Engineer: The binder covers a surface of cysteine-bearing loops and a methionine-rich helix on an archaeal (2Fe-2S)-binding protein.

The target is: MAKVYIINDDKWVDVPDGENLGKLDGQSSILFACHEGVCGSCLSHIVEGKENLEEPSDYEKQMLEMMGASEDQRLLCITKIKGGEVKVKQ

The starting nanobody is: QVQLVESGGGLVQAGGSLRLSCTASGRTSSITLMAWFRQAPGKEREFLATVYWEYGTTYYMDSVKGRFTISRDKGKNTVYLQMDSLKPEDTAVYYCTAYVRGEGPFAYWGQGTQVTVSS

Co-folded model of the target and the binder:
Amino acid sequence: MAKVYIINDDKWVDVPDGENLGKLDGQSSILFACHEGVCGSCLSHIVEGKENLEEPSDYEKQMLEMMGASEDQRLLCITKIKGGEVKVKQ
Amino acid sequence: QVQLVESGGGLVQAGGSLRLSCTASGRTSSITLMAWFRQAPGKEREFLATVYWEYGTTYYMDSVKGRFTISRDKGKNTVYLQMDSLKPEDTAVYYCTAYVRGEGPFAYWGQGTQVTVSS
């Protein structure tokens, strides 16, 4: 089980290893909407554990650039966690 | 900071059309996209459509694809939502939001405009 710390909520959420972090929808205050990486609702800072996430796809990289995202931001709805622990903030 | 003002809401019969507008003012040069959401009574806000500011690329949720059209006018800092074939289920407060480089999503919202579709 991977674990995601939601800084906004001061709590941990368990997710299966290899799971898409869109799974956090409804389990935290992190906002999700389209689940396709196009609306920006799930854009979040990766505060710790970036190495535990799969690298962004070419598609995610393109969307992040179009949105003007910072280097530490990911679109959680299209981001997979490999395992271990990650801390995020929205 | 950015201010957003929606307009164009109102009462319309089922099958009718409305066009919503949302005008951005303030520090608008860093806007990277604008989007429309709606919220029906007792429900969570629902994303509808987005337009990317530079090239005008659009995306729609399936619930409104084919009936709603988002567009923008960069010169007026305005995004539009053309709503056709309206149904009673489209009754909601409609909100626009702007995404600004470096500030993240949902930093700026309009006050909302009410759309009521009667049968």
């Amino acid at each position: 089980m991977a674990k995601v710390y939601i800084i906004n909520d001061d709590k941990w959420v368990d997710v299966p290893d290899g799971e898409n972090l869109g799974k956090l929808d409804g389990q935290s205050s992190i906002l999700f909407a389209c689940h396709e990486g196009v609306c920006g609702s799930c854009l979040s800072h990766i505060v710790e554990g970036k190495e535990n996430l799969e690298e962004p796809s070419d598609y995610e990289k393109q969307m992040l650039e179009m949105m003007g995202a910072s280097e530490d931001q990911r679109l959680l709805c299209i981001t997979k966690i490999k395992g271990g622990e990650v801390k995020v903030k929205q | 900071q950015v201010q957003l003002v929606e307009s164009g809401g109102g009462l319309v019969q089922a099958g009718g059309s409305l066009r919503l507008s949302c005008t951005a003012s303030g520090r608008t040069s860093s806007i990277t996209l604008m989007a429309w959401f709606r919220q029906a009574p007792g429900k969570e806000r629902e994303f509808l459509a987005t337009v990317y500011w530079e090239y005008g690329t659009t995306y729609y949720m399936d619930s409104v694809k084919g009936r709603f059209t988002i567009s923008r006018d960069k010169g007026k800092n305005t995004v539009y939502l053309q709503m056709d074939s309206l149904k009673p289920e489209d009754t909601a407060v409609y909100y626009c939001t702007a995404y600004v480089r470096g500030e993240g999503p949902f930093a700026y919202w309009g006050q909302g405009t009410q759309v009521t579709v009667s049968s």

Analyst: Numbering is sequential along each chain, with no antibody scheme. Every structure and binding change here comes from computational prediction, not measurement.

Engineer: What does Y59D do in the binder's CDR2?

Analyst: Predicted binding hardly changes, so the starting design remains the incumbent. Tyr59 lies against the target's Cys34, Glu36 and Val38 and hydrogen-bonds to Glu36. Aspartate keeps only Val38, but new CDR3 hydrogen bonds to the backbone of the target's Ser41 and Gly68 may compensate.

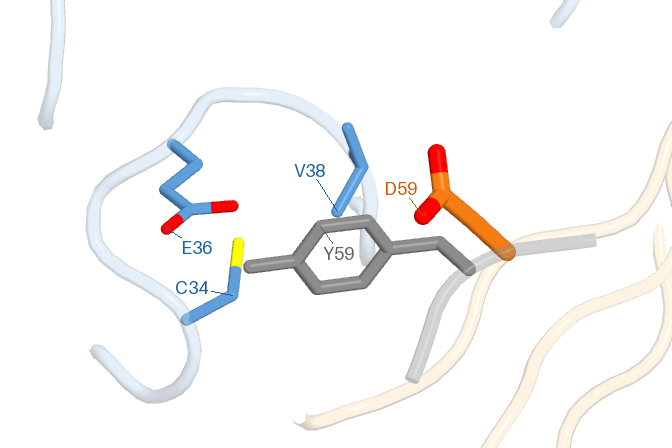
Y59D near the target's Cys34, Glu36 and Val38, with the old side chain gray, the new one orange and target residues blue. These views use one predicted model apiece and draw its polar contacts as dashes; a bond that most other predictions lack is treated as absent in the text.

Engineer: And Y99D, in CDR3?

Analyst: It is predicted to weaken binding. Tyr99 hydrogen-bonds to the target's Cys39 backbone and rests on its Gly40. The variant has no reliable placement, perhaps because aspartate is short and cannot donate a hydrogen bond.

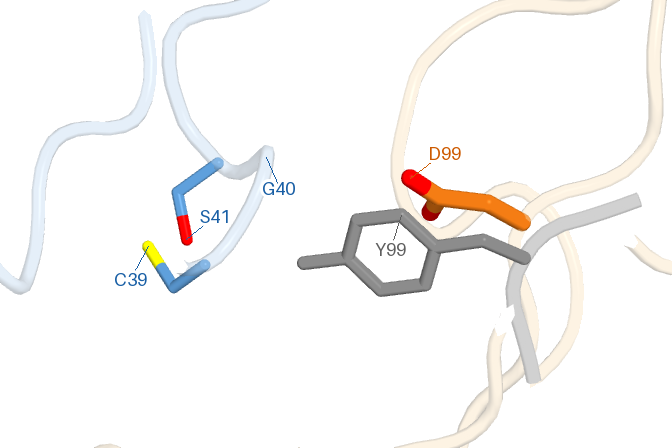
Y99D near the target's Cys39, Gly40 and Ser41.

Engineer: What about Y59I?

Analyst: This mutation is predicted to impair binding, and the pose becomes uncertain. Isoleucine cannot make tyrosine's hydrogen bond to the target's Glu36, but the tolerated aspartate lacks it too, so that alone is no explanation.

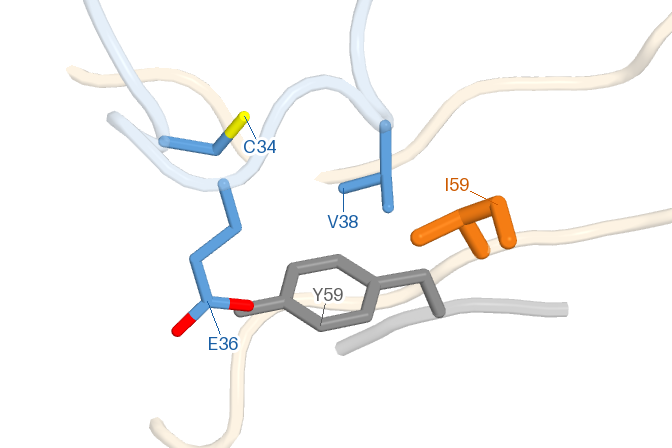
Y59I near the target's Cys34, Glu36 and Val38.

Engineer: How does Y52V fare in CDR2?

Analyst: Weaker binding is predicted, with no dependable pose. Tyr52 hydrogen-bonds to the target's Val38 backbone and touches Val38, Met63, Met66 and Met67. Valine is probably too short to span that hydrophobic patch.

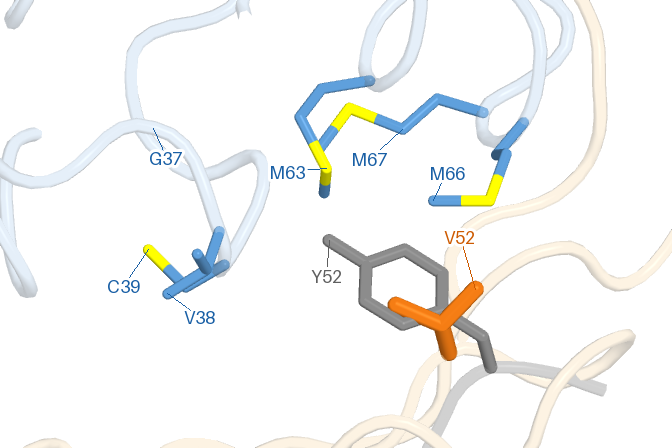
Y52V near the target's Val38, Met63, Met66 and Met67.

Engineer: What happens with L33I, in CDR1?

Analyst: Predicted binding stays about level, and the incumbent stands. Leu33 only grazes the target's Cys39 and Met67, so there may be little to lose, though the variant's placement is uncertain.

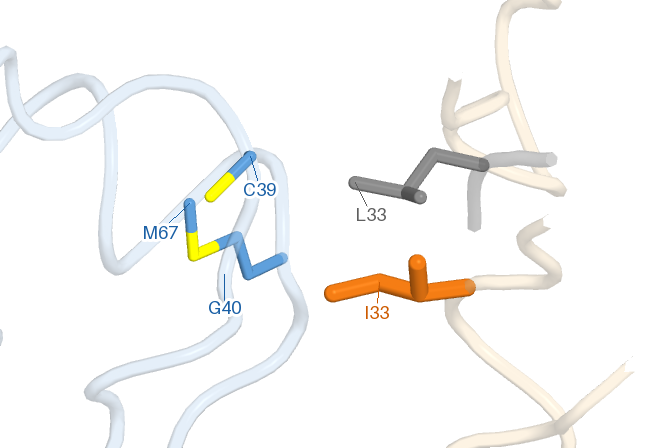
L33I near the target's Cys39, Gly40 and Met67.

Engineer: And L33Q?

Analyst: It is predicted to strengthen binding and becomes the incumbent. Glutamine's amide hydrogen-bonds to the target's Val38 backbone, which neither leucine nor isoleucine can do. That plausibly outweighs the binder's Tyr52 losing contact with the target's Met63.

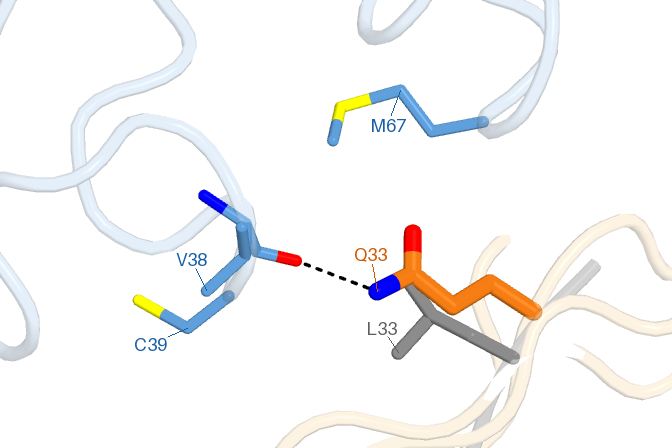
L33Q near the target's Val38, Cys39 and Met67.

Engineer: What does R101F do in CDR3?

Analyst: It leaves predicted binding much the same and is not kept. Arginine brushes the target's Gly68, and phenylalanine brushes Gly68 and Glu65, suggesting a peripheral position. The binder's Thr32 also moves its hydrogen bond from the target's Met67 backbone to that of Met66.

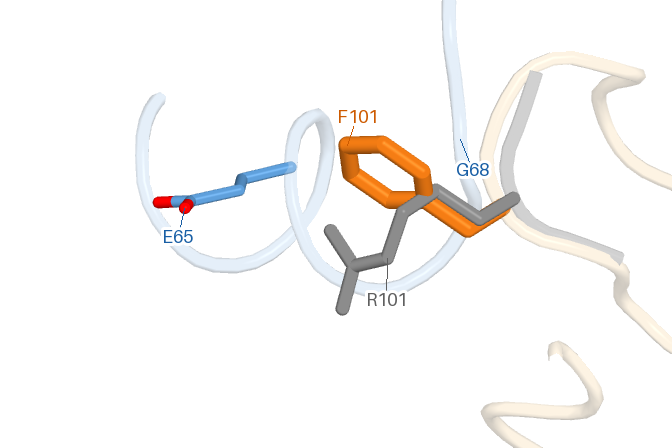
R101F near the target's Glu65 and Gly68, with the old binder overlaid on the new pose.

Engineer: How about Y59Q?

Analyst: Binding is predicted to weaken. In the incumbent, Tyr59 rests against the target's Val38, and glutamine does too. The binder even gains contacts elsewhere, so the contacts don't explain the decline.

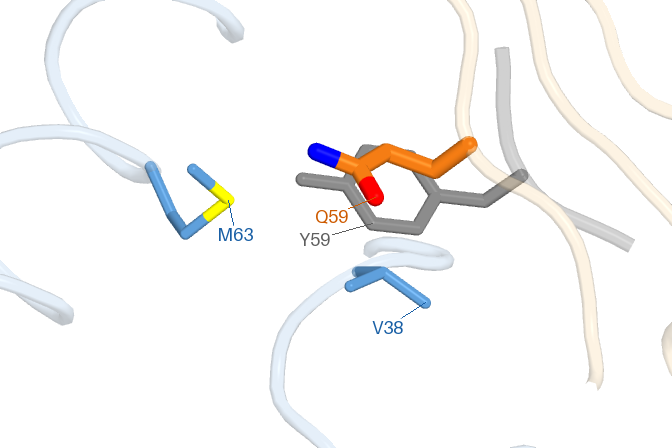
Y59Q near the target's Val38 and Met63.

Engineer: And Y59N?

Analyst: That is predicted to impair binding, and no trustworthy pose emerges. Asparagine may cover the target's Val38 less well than tyrosine, but the similarly sized aspartate is tolerated in the starting design, so size cannot be the whole story.

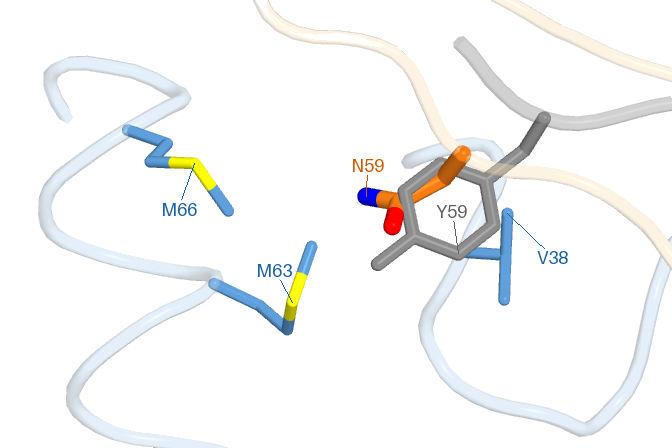
Y59N near the target's Val38, Met63 and Met66.

Engineer: What about the CDR2 charge reversal E54K?

Analyst: It has little predicted effect on binding, and Glu54 stays. Neither side chain makes lasting contact with the target, which probably explains why the charge matters so little.

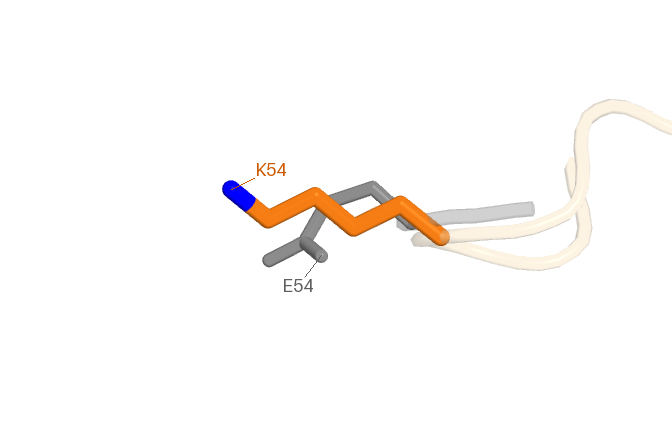
E54K, with no target residue close enough to be drawn.

Engineer: What comes of Y99E?

Analyst: It is predicted to weaken binding. Tyrosine's hydrogen bond to the target's Cys39 backbone disappears, and glutamate only skims Leu43 and Met67. The binder's Gln33 switches its bond from the target's Val38 to Cys39, apparently without making up the loss.

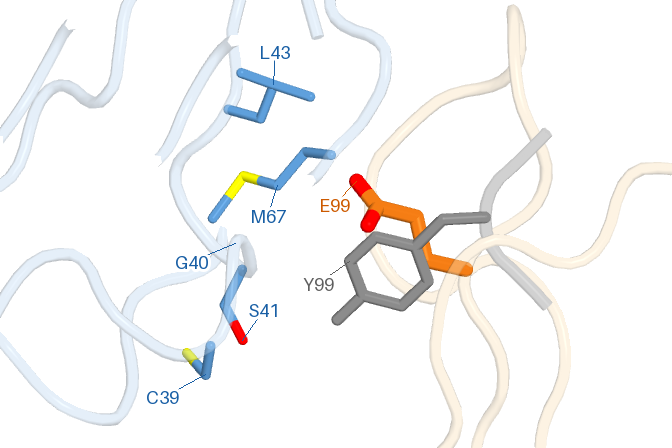
Y99E near the target's Cys39, Gly40, Leu43 and Met67.

Engineer: And Y52M?

Analyst: This variant is predicted to improve binding and takes over as the incumbent. Tyrosine bonds to the target's Val38 backbone and contacts Met66 and Met67, whereas methionine settles against Val38 and Met63. The pose shifts, bringing the binder's Thr50 onto Val38 and its Thr32 onto Met66. A flexible hydrophobic chain, longer than valine, seems to suit this patch even without the hydrogen bond.

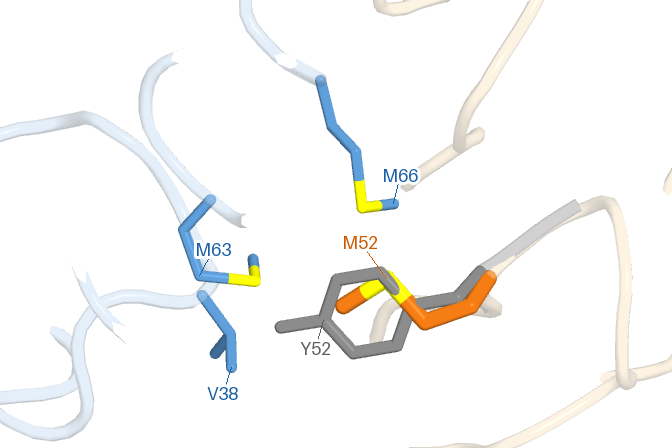
Y52M near the target's Val38, Met63 and Met66, with the old binder overlaid on the new pose.

Engineer: How does F106M fare in CDR3?

Analyst: It is predicted to weaken binding sharply. Phe106 sits against the target's Gly40 and Ser41, which methionine hardly reaches. The flexible chain may provide less support there than the rigid ring.

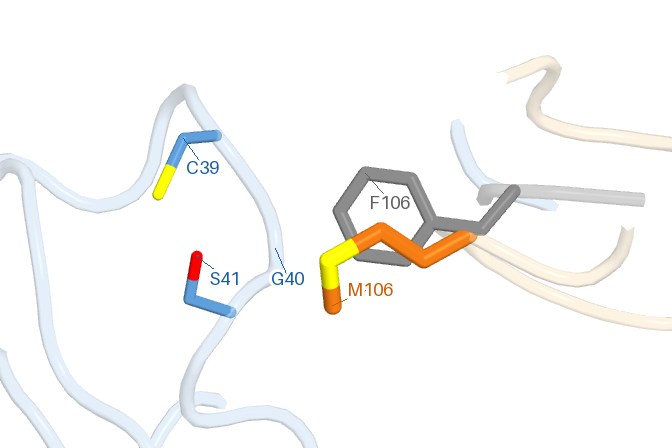
F106M near the target's Cys39, Gly40 and Ser41.

Engineer: What does Y99E do now that the binder carries Met52?

Analyst: Here it is predicted to impair binding severely, leaving no reliable pose. Tyr99 bonds to the target's Cys39 backbone and contacts Cys39 and Met67. A carboxylate offers no donor and is probably unwelcome near backbone carbonyls.

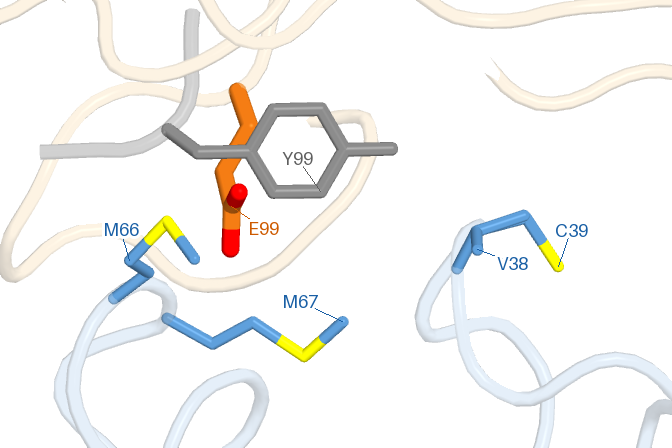
Y99E near the target's Val38, Cys39, Met66 and Met67.

Engineer: And Y99F?

Analyst: Much weaker binding is predicted, and the placement is uncertain. Phenylalanine keeps the ring and removes only the hydroxyl, which suggests that hydrogen bonding to the target's backbone is central to this position.

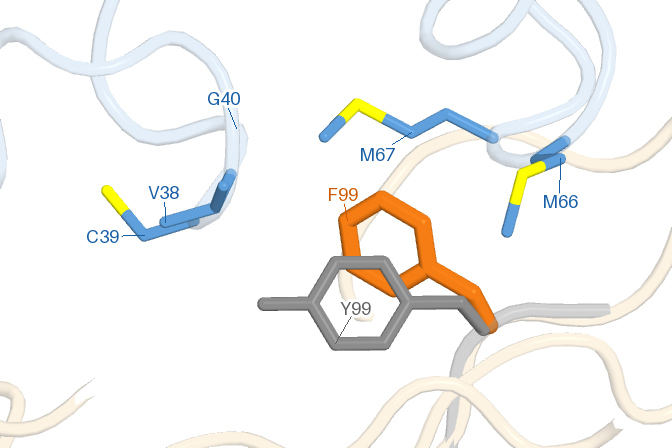
Y99F near the target's Cys39, Gly40 and Met67, with the variant overlaid on the earlier design's pose.

Engineer: What about F106Y?

Analyst: It is predicted to impair binding greatly. Tyrosine trades contact with the target's Gly40 for Leu31, keeps Ser41 and hydrogen-bonds to its backbone. However, the binder's Phe47 leaves the target's Cys34 and its Thr50 leaves Val38, so the new bond may come at the cost of fit elsewhere.

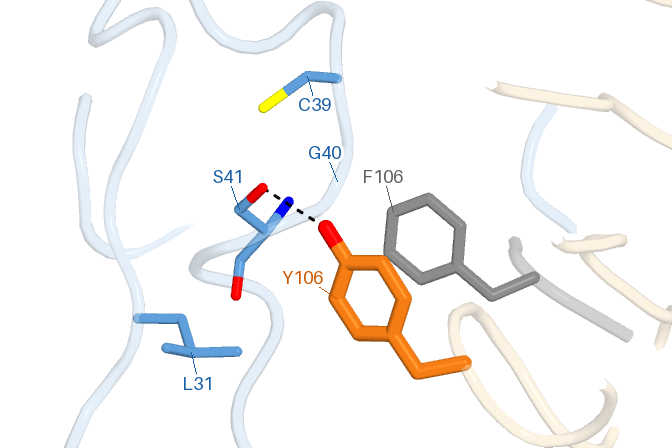
F106Y near the target's Leu31, Gly40 and Ser41.

Engineer: What happens with Y99R?

Analyst: The mutation is predicted to strengthen binding, making this the incumbent. Arginine keeps the hydrogen bond to the target's Cys39 backbone, adds one to the Gly40 backbone, and lies along Gly40, Leu43 and Met67. The pose shifts, returning the binder's Thr32 to Met67. Like tyrosine, and unlike aspartate, glutamate or phenylalanine, arginine offers a long-reaching donor, which is likely what this loop rewards.

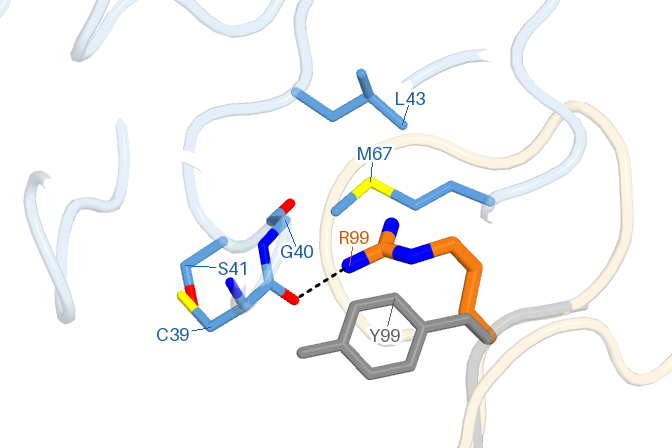
Y99R near the target's Cys39, Gly40, Leu43 and Met67, with the old binder overlaid on the new pose.

Engineer: And T32L, in CDR1?

Analyst: Binding is predicted to weaken drastically, with no credible pose. Thr32 nestles against the target's Met67 and hydrogen-bonds to its backbone. Leucine lacks the hydroxyl and is bulkier, and either difference could be responsible.

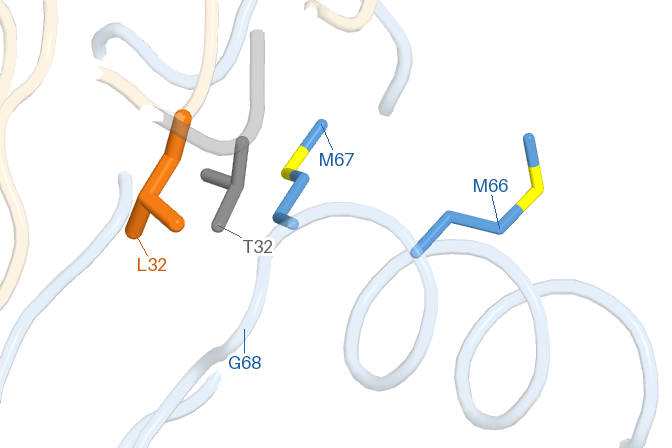
T32L near the target's Met66, Met67 and Gly68.

Engineer: How does F106I fare?

Analyst: It is predicted to improve binding and becomes the incumbent. Phenylalanine now touches the target's Cys39, while isoleucine meets Gln90 instead. The binder's Pro105 leaves the target's Leu31 for Leu43, Ser44 and His45, although its Gln33 and Arg99 lose their bonds to Cys39. A compact, branched side chain may let CDR3 settle onto that strand. The methionine and tyrosine variants lack Arg99, so the comparison with them is imperfect.

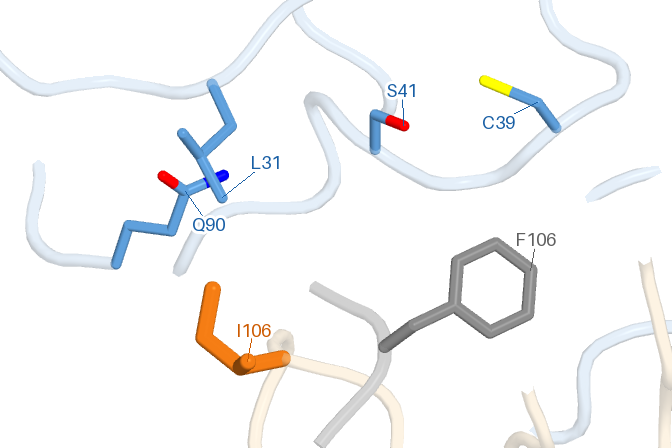
F106I near the target's Leu31, Cys39, Ser41 and Gln90.

Engineer: Which design is best overall?

Analyst: The one carrying L33Q+Y52M+Y99R+F106I, which is predicted to bind far more strongly than the start, with a confidently modelled interface.

Its sequence is: QVQLVESGGGLVQAGGSLRLSCTASGRTSSITQMAWFRQAPGKEREFLATVMWEYGTTYYMDSVKGRFTISRDKGKNTVYLQMDSLKPEDTAVYYCTARVRGEGPIAYWGQGTQVTVSS

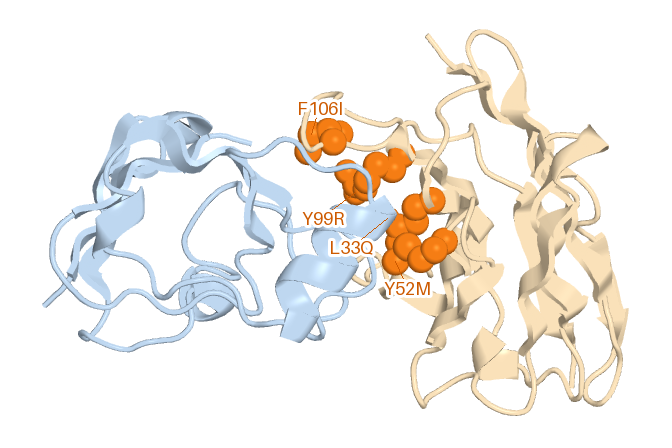
The final complex, with the target pale blue, the binder pale orange and side chains that differ from the start as orange spheres.

Engineer: So what does this target want from a binder?

Analyst: The predictions favor hydrogen-bond donors for its exposed backbone, surrounded by hydrophobic contact. The binder's Thr32 bonds to the target's Met67, Gln33 to Val38, and Arg99 to Gly40. The target's helix methionines suit a long, flexible hydrophobic residue at binder position 52, and Tyr59 covers Val38 and Met63, with no replacement tried doing better. The framework's Phe47 and Met61 cover the target's Cys34. Alongside Arg99, isoleucine is favored at 106, with Pro105 against the target's strand. Positions 54 and 101 tolerate the changes tried.

The predictions argue against acidic residues or phenylalanine at binder position 99, leucine at 32, valine at 52, isoleucine, glutamine or asparagine at 59, and methionine or tyrosine at 106, at least alongside Tyr99.